Student: The target is a cupin from Planctomycetota: MADPHPLPNPVIDARPLGAALATAKTTVLAKTTAFEIIRLVVPAGKTIPEHQAKGDITVHCLEGCVDFMVGTITRRLEAGLLLSVPQGERHAVHGIDDASLILPRFCGRHDKRETAARMIHHDHPNPVPVLQGQAA

The starting design is a 76-residue minibinder: QSVNEMSDEELFRLMKRFVKAFIRKNGRYPSFKEVLAHFERKYGKDIDEDFLGEIKEDVIISLELEGFLEEVLAQQ

Backbone model:
């Protein structure tokens, strides 16, 4: 198999980090104007507390083990398992074994809620949020 | 000004400032309840909790990309 070389739209290596996980941190694997794909690194014992998805997300455990809390239910994700979180559901994650997860997420809030909250300001449809304006 | 009238960018900035200060003091992220209590105390009740929770995700991811929590813990 030939080694990859740079192409338009390069293939991103999202395989488990293996031994490199011990020194890894969370990174962005891909970014568009509307969403990003995050490799989330969750060491054993670390909690990322409850927050809320702007749109539907899929969470895929690549390696290790986490407890993923969605609403009132805790789901154990081991390597190879995934789940989806509907827009608006609160979720948190707790590392059981050092883990990395693939997490596509919207980078801006859905305009439907903003439009409803700010009635009659303009007649135009909501713009799509621009990802590059977000603080890193 | 109420939280519900803030832009995404404005709430993000205010929340990130609070969360960073909270982490420096406590060595952990604040819970949702702790974030809500802070904003209720400063800006009044009737906060749209969905809005707050969505901006909290942005703040958490931003700080995770920086490794901010780990940086603070290493200094203690």
């Amino acid at each position: 198999m030939a080694d990859p070389h740079p192409l338009p739209n390069p293939v991103i290596d999202a395989r488990p980090l293996g031994a490199a996980l011990a020194t890894a941190k969370t990174t962005v694997l891909a970014k568009t104007t509307a969403f990003e794909i995050i490799r989330l690194v969750v060491p054993a014992g670390k909690t990322i507390p409850e927050h809320q998805a702007k749109g539907d997300i899929t969470v895929h455990c690549l390696e290790g083990c986490v407890d993923f809390m969605v609403g009132t239910i805790t789901r154990r994700l081991e390597a190879g398992l995934l789940l989806s979180v509907p827009q608006g559901e609160r979720h948190a994650v707790h590392g059981i074994d050092d883990a990395s997860l693939i997490l596509p997420r919207f980078c801006g809030r859905h305009d439907k809620r903003e439009t409803a909250a700010r009635m009659i300001h303009h007649d135009h449809p909501n713009p799509v949020p621009v990802l590059q304006g977000q603080a890193a | 000004q109420s939280v519900n009238e803030m832009s995404d960018e404005e709430l993000f900035r205010l929340m990130k400032r609070f969360v960073k200060a909270f982490i420096r003091k406590n060595g952990r992220y604040p819970s949702f309840k702790e974030v809500l209590a802070h904003f209720e105390r400063k800006y009044g009740k009737d906060i749209d909790e969905d809005f707050l929770g969505e901006i909290k995700e942005d703040v958490i991811i931003s700080l995770e990309l920086e490794g901010f929590l780990e940086e603070v813990l290493a200094q203690q």

How does it sit on the target?

Tutor: The structures and outcomes here are all computed predictions, untested by experiment. The binder leans mainly on helix 3. At one end, its E49 pairs with target R90, while its D50 side chain and G53 backbone hydrogen-bond to target Q52. Midway, its E57 and D58 form salt bridges with target R105. Farther along, its I60 rests on target I48 and H51, and its L65 on target T26 to V28. Binder E64 and helix 4's E70 both pair with target K46.

Student: What do the binder mutations D50→E and F51→W do?

Tutor: They are expected to reduce affinity. Early in helix 3, the longer glutamate loses the hydrogen bond to target Q52. Tryptophan gives up phenylalanine's contact with target R113 and finds no lasting replacement.

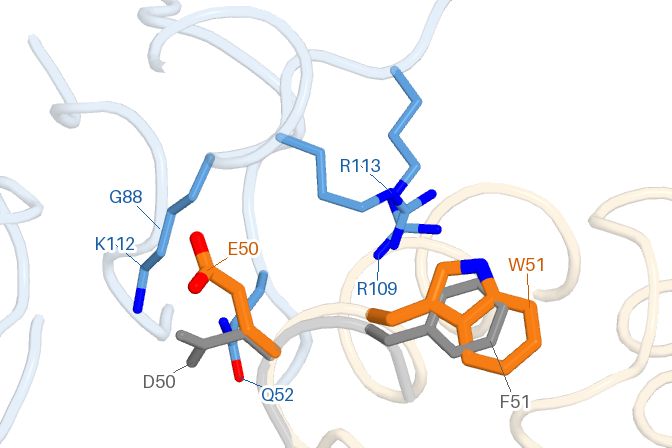
D50→E and F51→W near target Q52 and R113, with old side chains gray, new ones orange and target residues blue. In every panel, a dashed line is a polar contact in that particular model; the text counts only contacts that most of the models share.

Student: What about F12→E, L14→I and S62→A?

Tutor: That variant comes out far behind the start in the prediction, and cannot be placed reliably. None of these positions held a steady target contact. Changing helix 1's hydrophobic residues may disturb the binder's own fold.

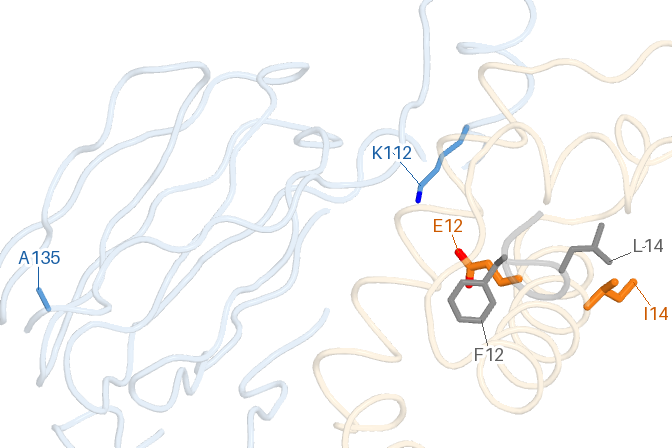
F12→E and L14→I, shown with target K112 and A135.

Student: And K16→Q, D50→F and I61→Y?

Tutor: Predicted affinity falls sharply, and the binder sits differently. Phenylalanine cannot make aspartate's hydrogen bond to target Q52 and lies against target R109 and K112 instead. The bulky tyrosine touches target I38 and A53 as well as R105. Position 16 stays off the interface.

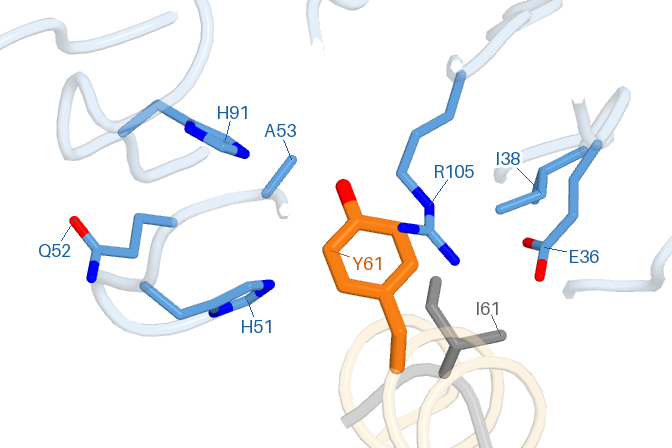
I61→Y among target I38, A53 and R105.

Student: How do E5→S, I61→R and E64→M fare?

Tutor: They are expected to reduce affinity greatly, and no dependable arrangement emerges. Arginine would bring a positive charge beside target R105, and methionine cannot keep the salt bridge to target K46. Either could matter, whereas loop position 5 had no steady contact to lose.

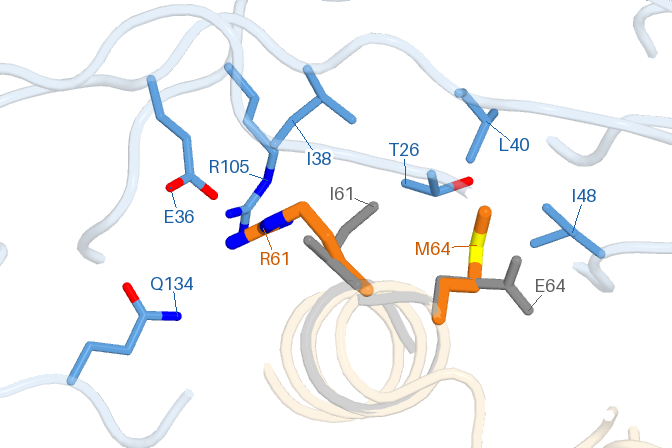
I61→R and E64→M laid onto the starting pose, near target T26, I48 and R105.

Student: What happens with E5→D, D50→E and L65→P?

Tutor: This variant lands far behind in the prediction, with its placement uncertain. Proline lacks the backbone NH that a helix uses, so it may distort helix 3 where leucine met target T26 to V28. Position 50's bond to target Q52 is also at risk.

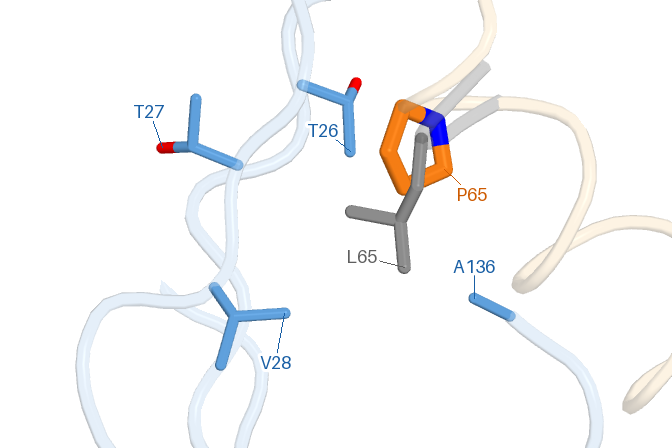
L65→P laid onto the starting pose, beside target T26, T27 and V28.

Student: And F12→H, L69→F and E70→Q?

Tutor: A large loss of affinity is predicted. In helix 4, phenylalanine leans on target K46, but neutral glutamine gives up the salt bridge to that lysine. The binder shifts, and its D50 no longer rests against target Q52. Position 12 remains outside the interface.

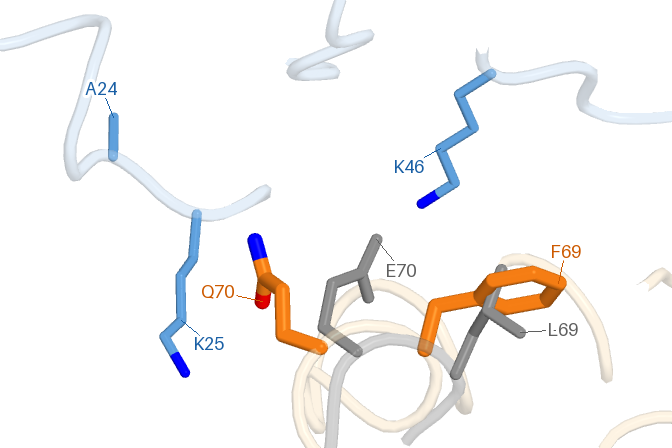
L69→F and E70→Q near target A24, K25 and K46.

Student: What of D8→Q with E57→Y?

Tutor: The pair comes out behind the start in the prediction. Tyrosine still lies against target H51, Q52 and R105 but has no charge to pair with the arginine. In helix 1, position 8 trades a salt bridge with target R109 for contact with target I120. The binder shifts, taking its I60 off target I48.

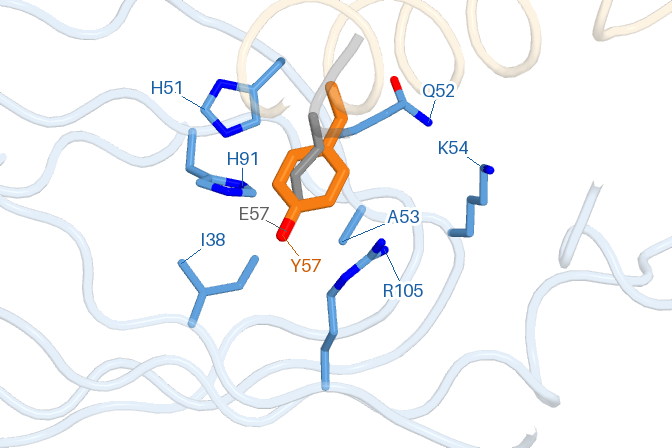
E57→Y beside target H51, Q52 and R105.

Student: How about E54→D, I60→L and L69→V?

Tutor: They are expected to reduce affinity. Aspartate gains a hydrogen bond to target Q52 but leaves target R109, leucine keeps target H51 but loses target I48, and valine loses a faint touch on target K46. The binder moves, breaking its E49 bridge to target R90. Even conservative mutations can rearrange an interface.

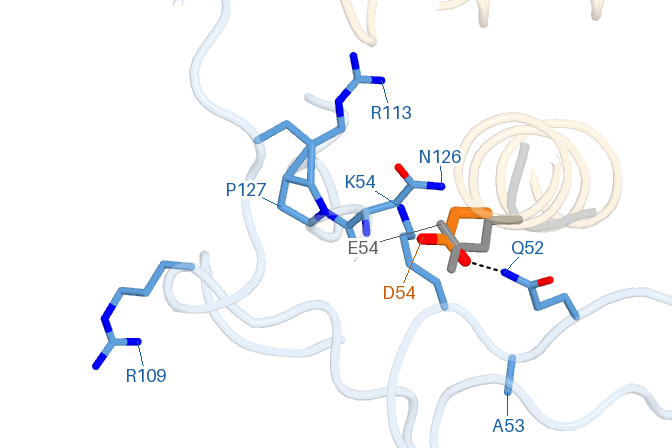
E54→D near target Q52, K54 and R109.

Student: And E9→D, K56→M and L65→K?

Tutor: This variant comes out ahead in the prediction and becomes the running best, so all three mutations carry forward. In helix 1, D9 gains a salt bridge to target R109. Methionine exchanges a hydrogen bond to target E50's backbone for contact with target P49, keeping H51; its flexible, nonpolar chain plausibly suits those rings. Binder I60 also reaches target P49, while K65 retains only target V28. No single mutation can be credited.

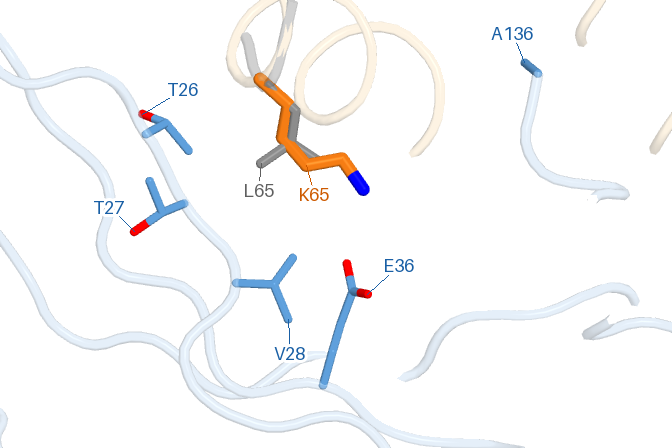
L65→K near target T26, V28 and E36.

Student: On that background, what do E57→S and E64→V do?

Tutor: They are expected to reduce affinity substantially. Serine offers hydrogen bonds to target R105 and the Q52 backbone in place of a salt bridge and broad packing. Valine keeps target T26 but loses I48 and the K46 bridge. The binder shifts, and its G53 loses the backbone bond to target Q52.

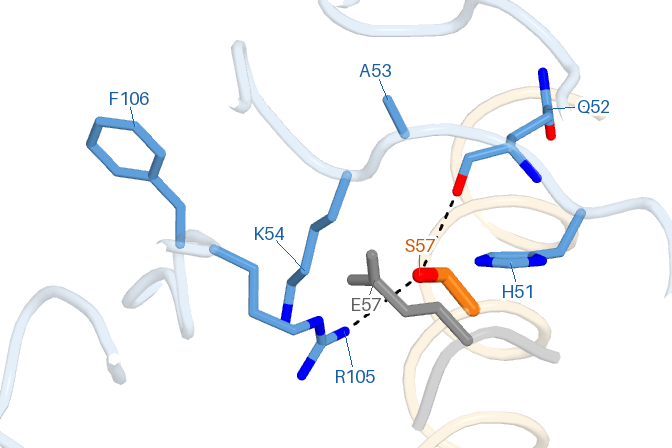
E57→S beside target H51, Q52 and R105.

Student: What about D8→P and K65→A?

Tutor: The prediction puts them behind the running best. Proline touches target R113, where aspartate had bonded to target H110's backbone, and neighboring binder D9 loses its salt bridge. Alanine seems too short to reach target V28.

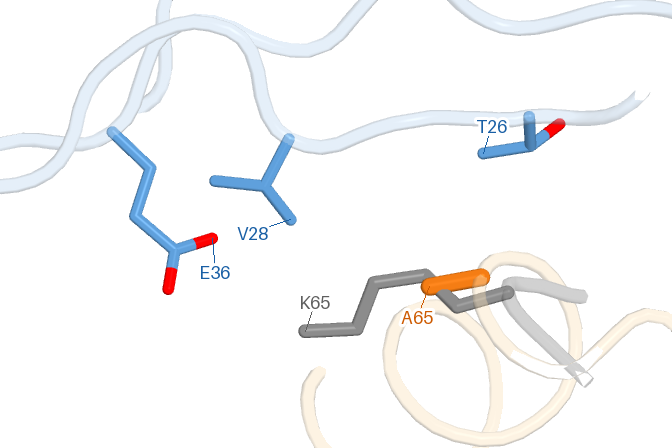
K65→A with target T26, V28 and E36.

Student: And E5→D, D48→E and E49→I?

Tutor: Modelled affinity drops steeply. Loop position 48 loses its salt bridge to target K112 despite staying acidic, and isoleucine cannot pair with target R90. Position 5 had only grazed the target. The binder shifts, perhaps because the start of helix 3 is less well anchored.

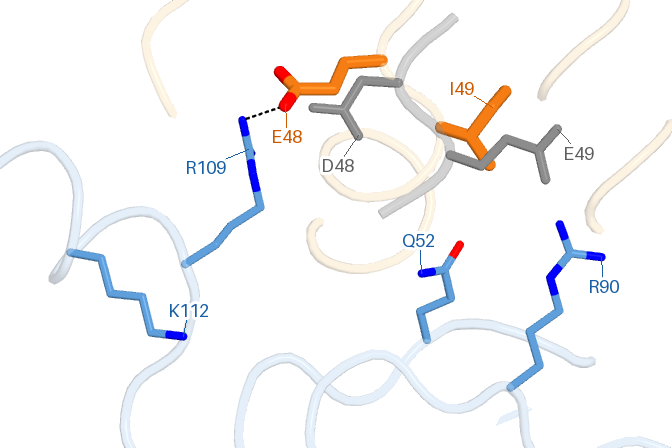
D48→E and E49→I near target R90 and K112.

Student: How do F32→R, F51→Y and E64→T compare?

Tutor: They trail far behind in the prediction. In helix 2, arginine bonds to target Q52 but sets a like charge beside target R90, which switches from binder E49 to D50. Threonine keeps only target T26, and target K46 loses its bridges to binder positions 64 and 70. Tyrosine makes no lasting contact. Disturbed charge pairing is a likely cause.

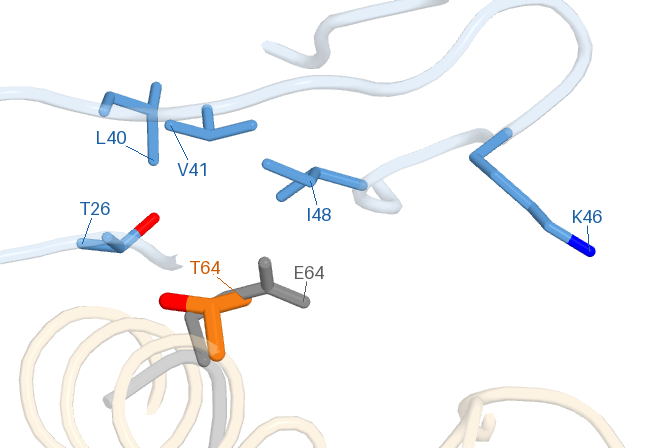
E64→T near target T26, K46 and I48.

Student: What follows from Y29→I, E57→R and D58→E?

Tutor: Affinity is expected to fall greatly, and the binder finds no convincing placement. Its loop residue Y29 had rested on target P49, and both acids had paired with target R105. An arginine facing that arginine may be repelled, though the three mutations cannot be separated.

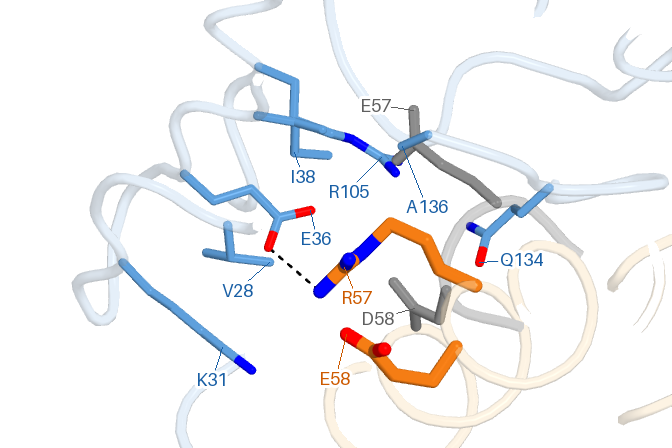
E57→R and D58→E, shown with target E36, I38 and R105.

Student: And S31→N, E49→Q and E57→Y?

Tutor: That variant comes out far behind in the prediction. Glutamine reduces the salt bridge with target R90 to a hydrogen bond, and tyrosine keeps its neighbors but loses the charge pair with target R105. Loop position 31 still just brushes target P49. Keeping the same neighbors apparently does not make up for the changed chemistry.

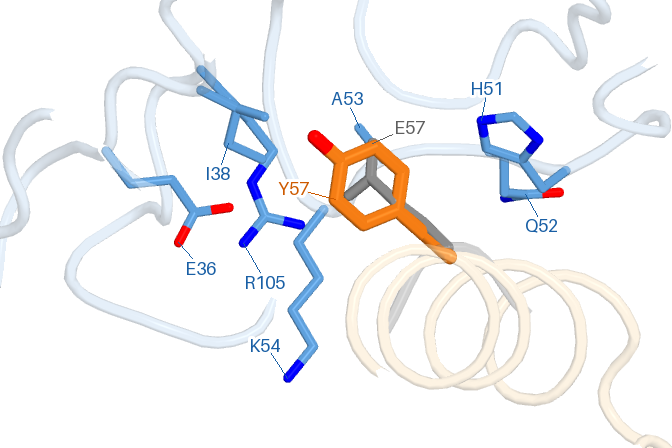
E57→Y among target H51, Q52, A53 and R105.

Student: What about N4→Q, M6→Y and D50→L?

Tutor: They are expected to reduce affinity. Leucine still touches target Q52, but its side chain cannot hydrogen-bond. The two loop positions have marginal contacts at most, before and after. The binder also shifts, and its D9 parts from target R109.

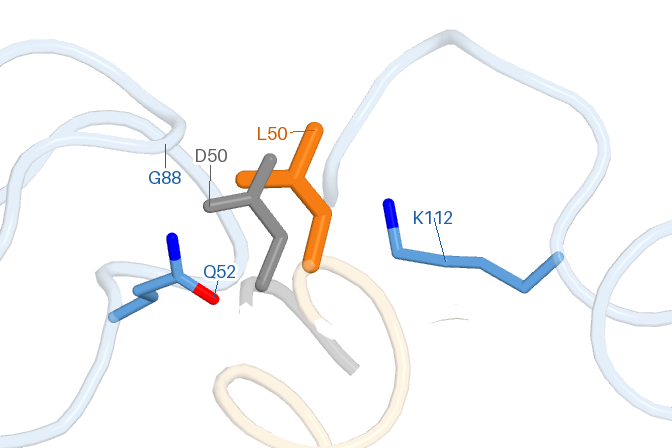
D50→L near target Q52, G88 and K112.

Student: How does E57→S fare with A74→Q?

Tutor: It falls behind in the prediction. Serine touches target H51 and hydrogen-bonds to target R105, but loses the salt bridge and the packing against target Q52 and A53. Position 74 in helix 4 stays clear of the target, so the likelier cause is losing those contacts with little in return.

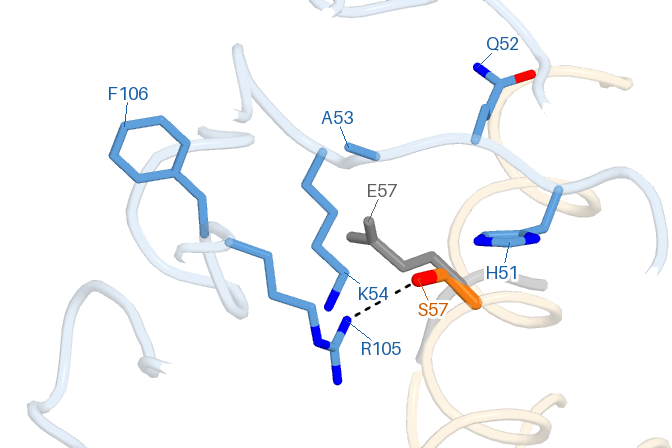
E57→S with target H51, Q52, A53 and R105.

Student: And G53→S with E57→G?

Tutor: Together they are expected to enhance affinity, and both carry forward into the running best. Serine keeps the backbone-to-backbone bond with target Q52 and adds packing and hydrogen bonds to that residue's backbone and side chain. Glycine gives up the bridge to target R105. The binder shifts, so its D50 pairs with target R90 and its I61 meets target I38, while its D9 loses target R109. Removing the side chain at 57 may let the helix settle around serine's new bonds, but neither mutation appears alone.

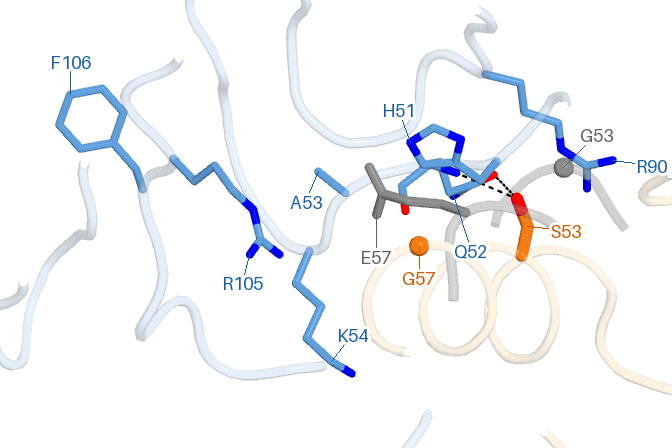
G53→S and E57→G near target H51, Q52 and R105.

Student: What do Y29→W, I60→M and I61→E do?

Tutor: They come out far behind the running best in the prediction. Tryptophan and methionine keep their positions' partners. Glutamate leaves target I38 and pairs with target R105, but sits near the like-charged target E36, while binder D58 loses its own bridge to R105. Repulsion and lost nonpolar contact could explain the drop.

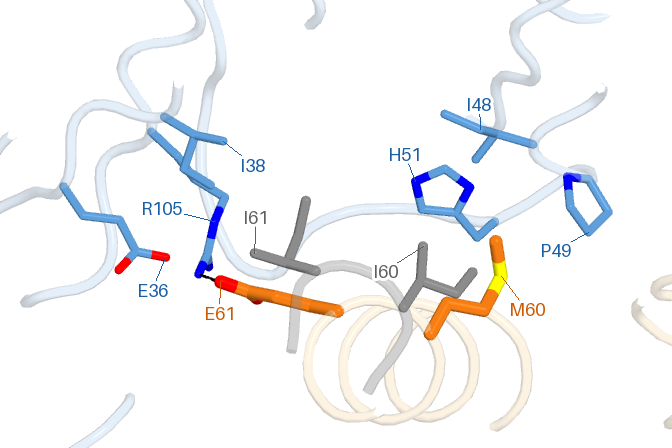
I60→M and I61→E among target E36, I38, I48, H51 and R105.

Student: Which design is best overall?

Tutor: The one carrying E9→D, G53→S, K56→M, E57→G and L65→K. It comes out far ahead of the start in the prediction, with a confidently modelled interface.

Its sequence is: QSVNEMSDDELFRLMKRFVKAFIRKNGRYPSFKEVLAHFERKYGKDIDEDFLSEIMGDVIISLEKEGFLEEVLAQQ

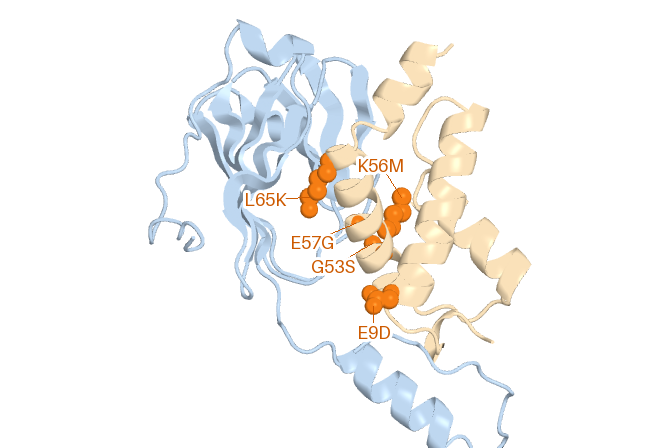
The whole final complex, with the target pale blue, the binder pale orange and side chains that differ from the start as orange spheres.

Student: So what does this target want from a binder?

Tutor: The predictions favor a helix lying closely along target residues I48 to K54. A small hydrogen-bonding serine at binder 53 engages target Q52, accompanied by glycine at 57. Nonpolar side chains at binder 56, 60 and 61 cover target P49, H51, I48 and I38, flanked by binder Y29 on target P49 and binder F32 on target R90.

Around that center, they favor acids facing the target's positive charges: binder 49 and 50 for R90, 58 for R105, 64 and 70 for K46, and 8 for K54 and R113. Lysine at binder 65 rests on target V28 and pairs with target E36.

They disfavor variants that remove the acids at binder 49, 50, 64 or 70, put charge or an aromatic ring at 61, place arginine opposite a target arginine, or introduce helical prolines. Variants with tyrosine or serine at 57 also trail, yet the favored design has no salt bridge there, so a contact's worth seems to depend on its neighbors. Since every variant combines mutations, these preferences for single positions remain inferences.